Designing a minibinder against Killer suppression protein

The binder covers a mostly helical surface on Killer suppression protein, from the Terrabacteria group, where nonpolar side chains lie among charged and polar ones beside a short stretch of strand. The binder has 68 residues and meets this surface with two helices.

Target sequence: MELTFATARLQRLFESQRELCRIHGGRCAKKLMTRLADLVAAPTLDEFRRLPGRCHELDGNRRGQLALDVEGGRRLIFSPNGSNIRRADGGLDWALVESVCVLEVVDYHD

Starting binder: SPAEGRRRRQMRPYYALIRFLMNEINEDRRAGAPQAKIQATADLTATLANMFRRKPGPDEELDAILAQ

All structures and binding effects here are calculated, and only experiments could confirm them. Each step mutates the incumbent, the best design so far, and is compared with it. Residues belong to the binder unless marked as the target's.

1. What happens with R12→Y and L21→Y together? In the first helix, R12 lies against target E15 and L21 against target A37. Predicted binding is greatly reduced, and the start remains the incumbent. The variant cannot be placed reliably on the target. Losing a positive charge near glutamate or crowding the alanine with a ring could each be responsible.

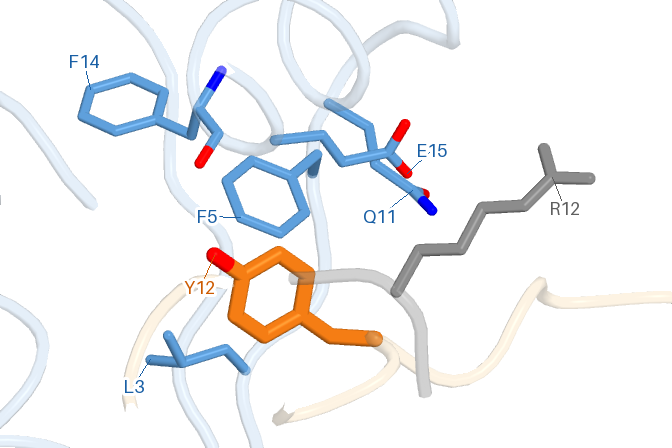
R12→Y, laid onto the earlier design's pose near target F5, Q11, F14 and E15, with the old side chain gray, the new one orange and target residues blue. Each close-up shows one of several predicted models, with close polar atoms joined by dashes; the description keeps to bonds found in a majority of the models.

2. Does R6→K matter, early in the first helix, where the arginine has no lasting contact with the target? The mutation is predicted to be neutral and is not kept. Lysine also stays clear of the target and preserves the charge, so there is probably little to disturb.

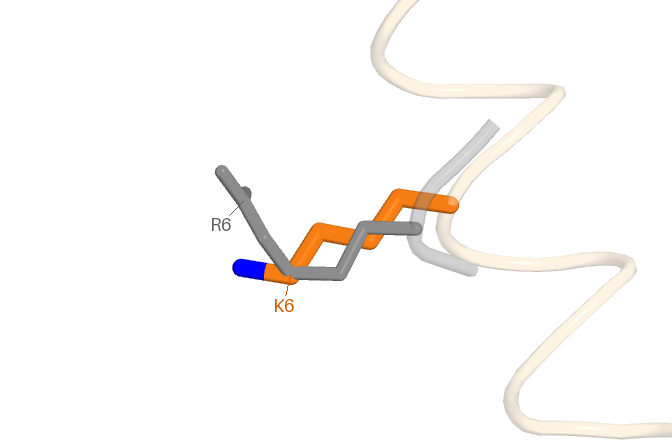
R6→K, with no target residue near enough to draw.

3. How does R12→N fare alongside Y14→M? R12 rests on target E15, while Y14 touches target L3 and V40 and hydrogen bonds to the L3 backbone. The calculation strongly disfavors the pair, which is dropped. No dependable bound structure emerges, and this step alone cannot divide the blame.

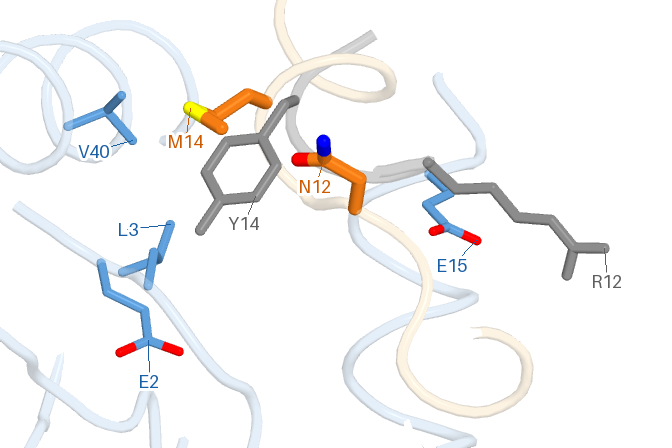
R12→N and Y14→M, with target E2, L3, E15 and V40.

4. What does M51→Q do in the second helix, where methionine leans on target V40? Predicted binding is essentially unchanged, and the incumbent stays. Glutamine keeps that contact and hydrogen bonds to the backbone of target V40 and A41. The new bonds may only repay the cost of drawing an amide out of water.

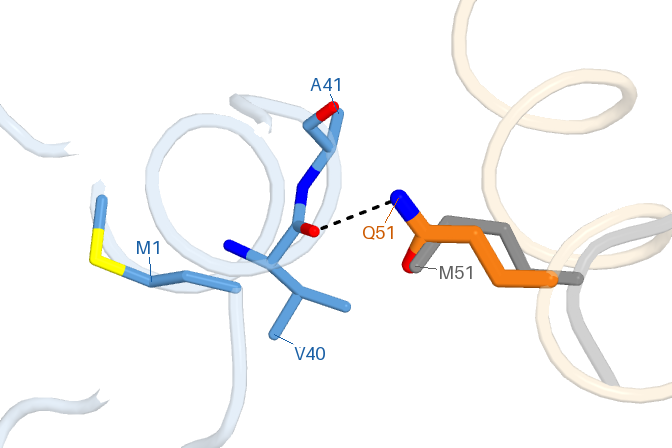
M51→Q, with target M1, V40 and A41.

5. And R12→N by itself, replacing the arginine that lies against target E15? Predicted affinity falls sharply, so R12 stays. Asparagine makes no consistent target contact, and the backbone hydrogen bond between R9 and target Q11 disappears. Arginine's reach and positive charge probably suit the glutamate, and this mutation alone could account for step 3.

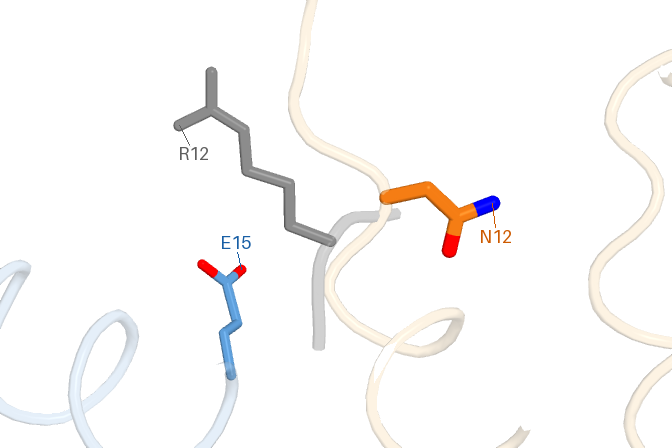
R12→N beside target E15.

6. Can A40→K make a difference, at a second-helix alanine with no regular target contact? It is predicted to be beneficial, and the variant becomes the incumbent. The lysine does not engage the target either, so contacts do not explain the gain. An effect on the binder's own helices or overall charge is possible.

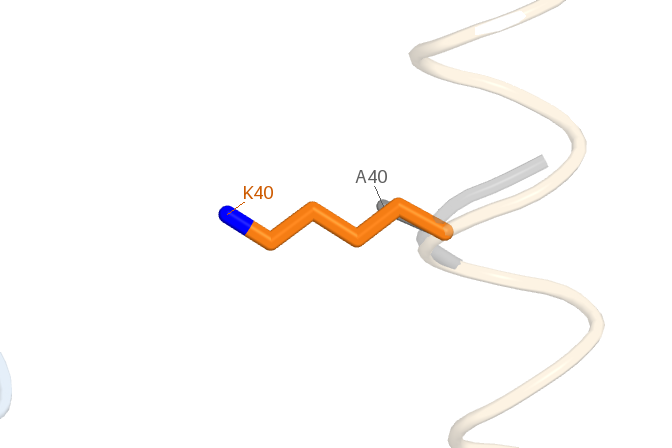
A40→K, with no target residue within drawing range.

7. What comes of combining M51→Q with R54→A? Both are in the second helix, M51 touching target V40 and R54 making no persistent target contact. This variant is predicted to bind worse and is set aside. Q51 touches target V40 and hydrogen bonds to its backbone, A54 stays clear, and Y14 loses its packing against target L3. The neutral result in step 4 casts suspicion on R54→A, but that result preceded K40, and R54→A is not tested alone.

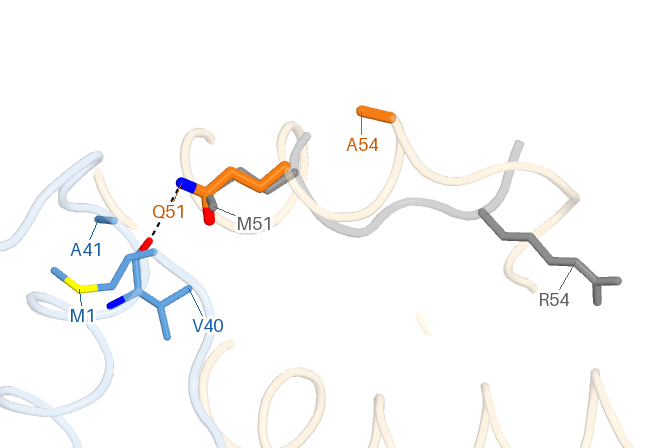
M51→Q and R54→A, with target M1, V40 and A41.

8. How about Y14→M with P56→H? Y14 is the tyrosine spanning target L3 and V40 and bonding to the L3 backbone, while P56, in the second helix, lies off the interface. Predicted binding is improved, and both mutations join K40 in the new incumbent. M14 keeps only the contact with target V40, and H56 stays off the target. R12 gains a salt bridge to target E15, while P13 loses touch with that glutamate and F52 with target V40. A small resettling that favors the salt bridge may help, though neither mutation can be credited alone.

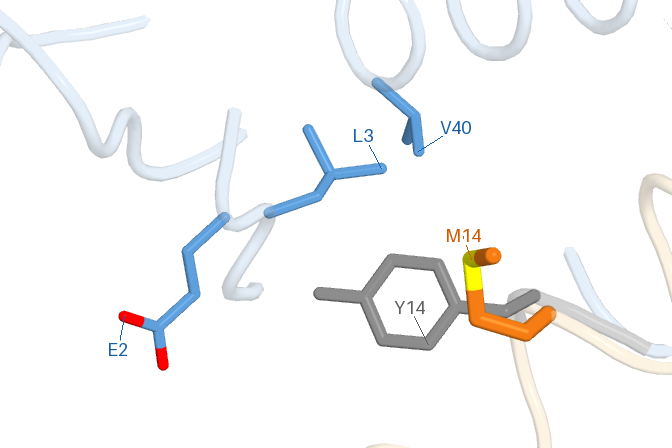
Y14→M, with target E2, L3 and V40.

9. What follows from E24→D and T47→Q? E24, in the first helix, lies along target K30 and forms a salt bridge with it, and T47, in the second, touches target A41. The pair is predicted to be deleterious and is discarded. D24 only grazes the lysine. Q47 keeps its contact with target A41 and adds a backbone hydrogen bond there, but L44 parts from target A37. Aspartate may be too short for the salt bridge, although glutamine could share the blame.

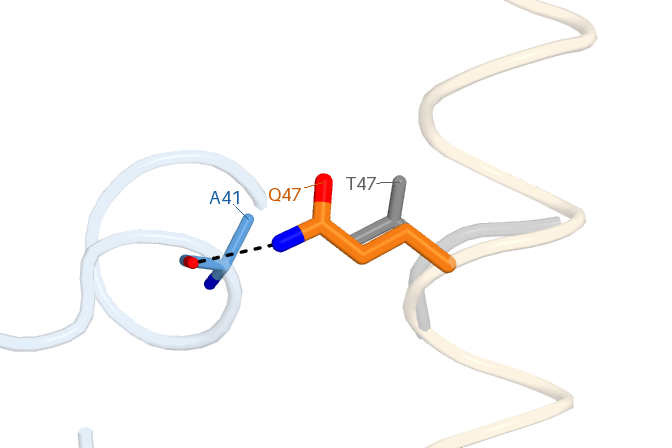
T47→Q beside target A41.

10. What is the effect of A16→N, where the first-helix alanine sits against target E15? The calculation heavily disfavors it, and alanine stays. Asparagine keeps the contact and hydrogen bonds to the backbone of target E15, while M51 gains contact with target A41. These additions do not explain the loss. Perhaps the spot is too tight, or asparagine's weaker tendency to form helices is costly.

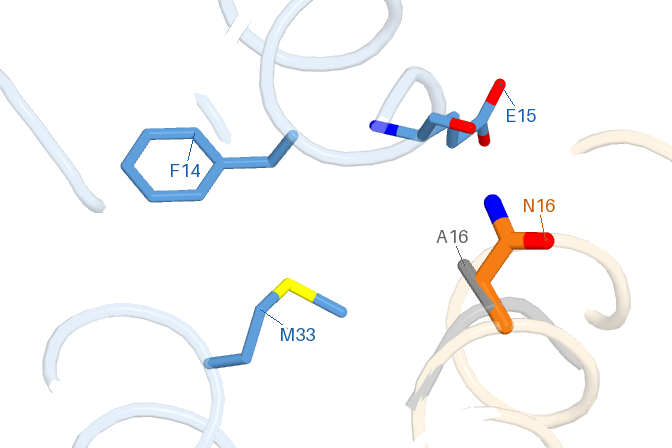
A16→N, with target F14, E15 and M33.

11. What about R9→T, at a first-helix residue whose backbone hydrogen bonds to target Q11? Predicted affinity holds about level, so the incumbent stands. Threonine makes the same bond, presumably because a main-chain interaction depends little on the side chain.

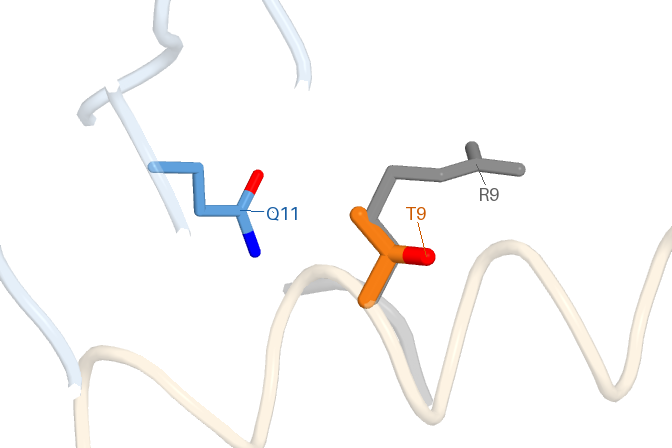
R9→T beside target Q11.

12. How do F20→L and L48→V play out? F20, in the first helix, touches target Q17, K30 and M33, and L48, in the second, covers target A37, V40 and A41. Predicted affinity drops steeply, and neither is kept. L20 no longer reaches target K30, V48 touches only target V40, and the E24 salt bridge is lost, although P13 regains target E15. Both smaller side chains probably leave surface uncovered, but their shares cannot be separated.

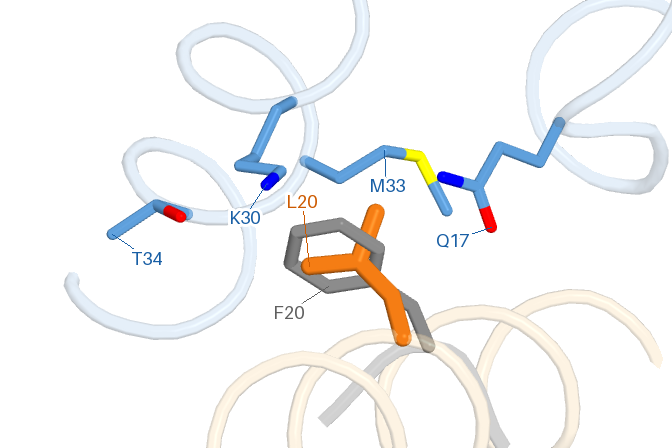
F20→L, with target Q17, K30, M33 and T34.

13. Where do A16→E and L21→R lead, given that A16 touches target E15 and L21 touches target A37? The variant is predicted to bind far worse and is rejected. Its position on the target is uncertain. Glutamate would put like charges side by side, and arginine would bring a charge onto a nonpolar patch, so either could be at fault.

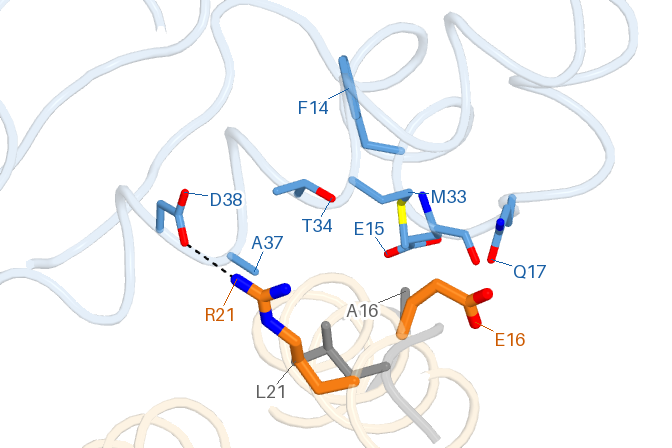
A16→E and L21→R, with target residues including E15, M33, A37 and D38.

14. What if L17→Y accompanies F20→D? L17, in the first helix, nestles among target M33, L36 and A37, next to where F20 meets target Q17, K30 and M33. Predicted binding is severely reduced, leaving the incumbent in place. No trustworthy complex is found. Tyrosine may overfill the leucine's space, while aspartate would replace a broad nonpolar surface with a small charge.

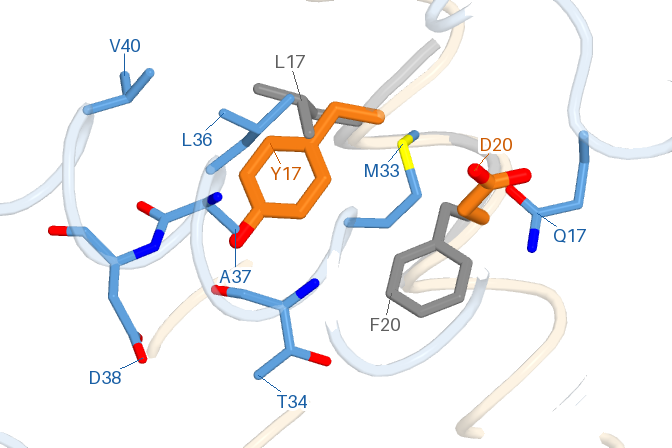
L17→Y and F20→D, laid onto the earlier design's pose near target Q17, M33, L36 and A37.

15. What does A16→E do when paired with F20→T? The alanine adjoins target E15, and the ring lies across target Q17, K30 and M33. The combination is predicted to be highly deleterious and is not adopted. The calculation settles on no clear arrangement. Repulsion from target E15 and loss of the ring's coverage are both plausible causes.

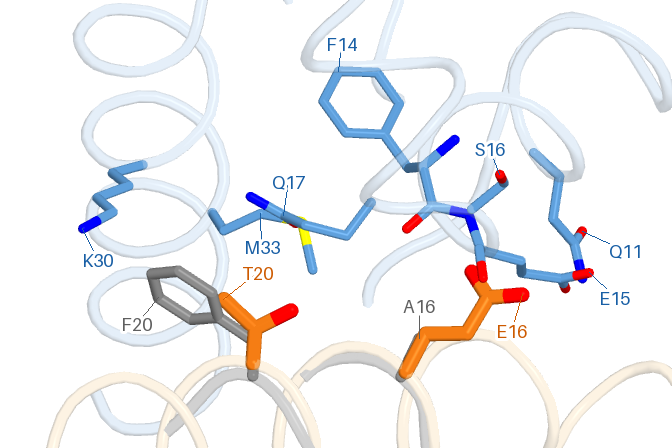
A16→E and F20→T, laid onto the earlier design's pose near target E15, Q17, K30 and M33.

16. How does A16→R compare with the alanine resting on target E15? Predicted affinity falls, though less than with asparagine, and A16 is retained. Arginine touches target E15, Q17 and M33 without forming a salt bridge, and F20 loses target Q17. The long side chain seems to intrude on the ring's space, consistent with this position preferring a small residue.

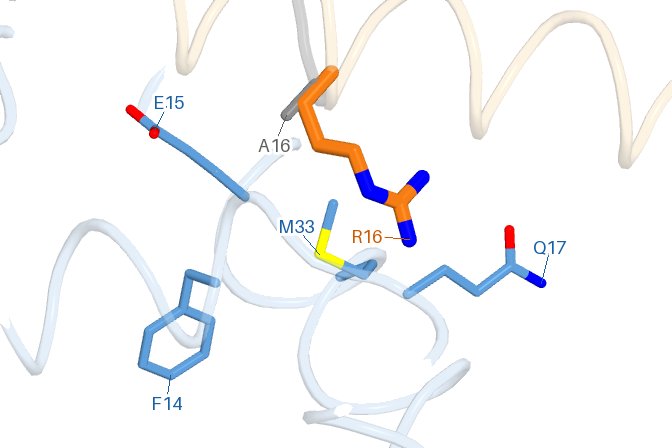
A16→R, with target F14, E15, Q17 and M33.

17. Does L44→I change anything, where the second-helix leucine meets target A37? The swap is predicted to be neutral and is not carried forward. Isoleucine just brushes target A37, D38 and A41, and F20 slips off target Q17. Similar size and nonpolar character seem to suffice here.

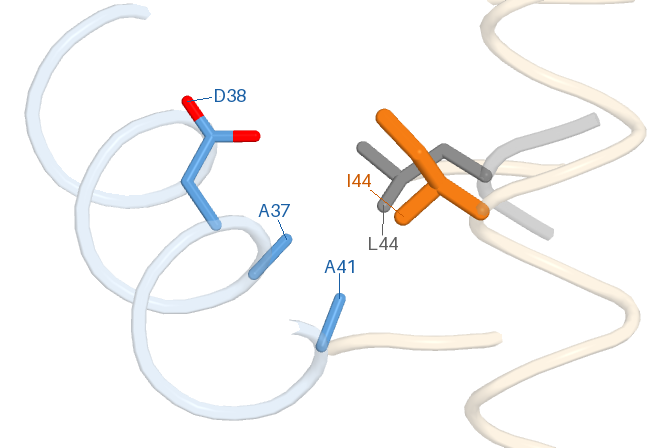
L44→I, with target A37, D38 and A41.

18. What results from L17→S, at the leucine touching target M33, L36 and A37? It is disfavored by the calculation, so leucine stays. Serine reaches only target A37. F20 gains target T34 and M51 gains target A41, but P13, L44 and T47 lose target Q11, A37 and A41, respectively. The small polar residue probably leaves a gap that the surrounding shifts fail to fill.

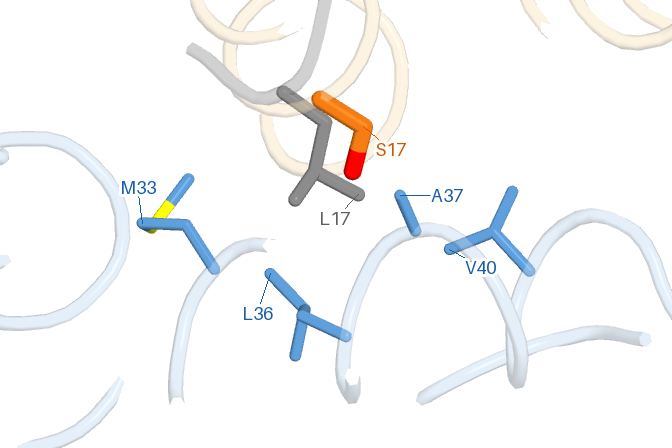
L17→S, with target M33, L36, A37 and V40.

19. What do L17→N and E24→K do together? L17 contacts target M33, L36 and A37, and E24 pairs with target K30. The design is predicted to bind much worse and is not kept. No bound arrangement can be assigned with confidence. An amide on the nonpolar patch and a lysine facing another lysine could both contribute.

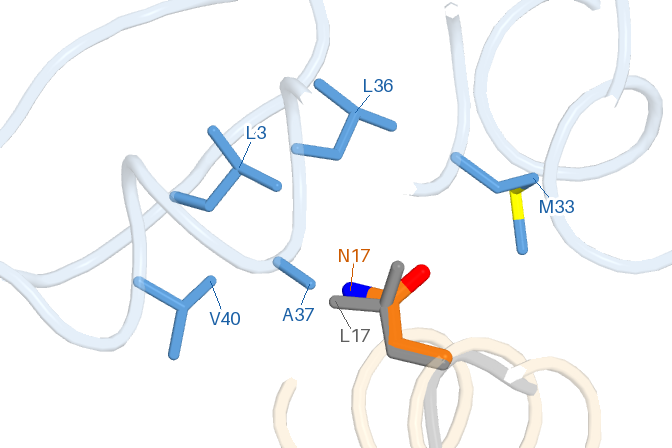
L17→N, laid onto the earlier design's pose near target M33, L36, A37 and V40.

The best design overall is the incumbent from step 8, carrying Y14→M, A40→K and P56→H. It is predicted to bind far better than the start, and its interface is modelled with confidence.

Final binder: SPAEGRRRRQMRPMYALIRFLMNEINEDRRAGAPQAKIQKTADLTATLANMFRRKHGPDEELDAILAQ

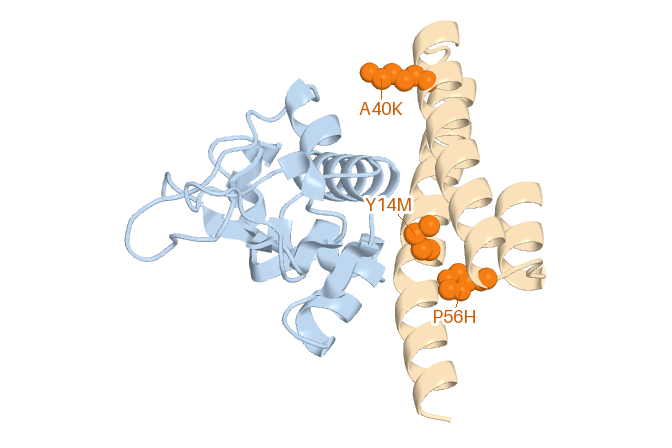
The final complex, with the target pale blue, the binder pale orange and side chains that differ from the start as orange spheres.

The predictions favor a nonpolar center over target M33, L36, A37, V40 and A41. Leucine at 17 and phenylalanine at 20 cover it from the first helix, supported by M14 and L21, and L48 covers it from the second, flanked by L44, T47 and M51. The evidence is most direct for L17, since F20, L21 and L48 change only in pairs. Alanine is preferred at 16, close against target E15.

Around this center, the calculations favor long, complementary charges: R12 for target E15, and E24 for target K30, which the untested E27 also engages. Positions 6, 9, 44 and 51 tolerate the replacements tried, and K40 helps without touching the target. The predictions argue against shrinking the central side chains or making them polar, enlarging position 16, and shortening or reversing the flanking charges. An extra hydrogen bond is not, by itself, a reason to expect tighter binding.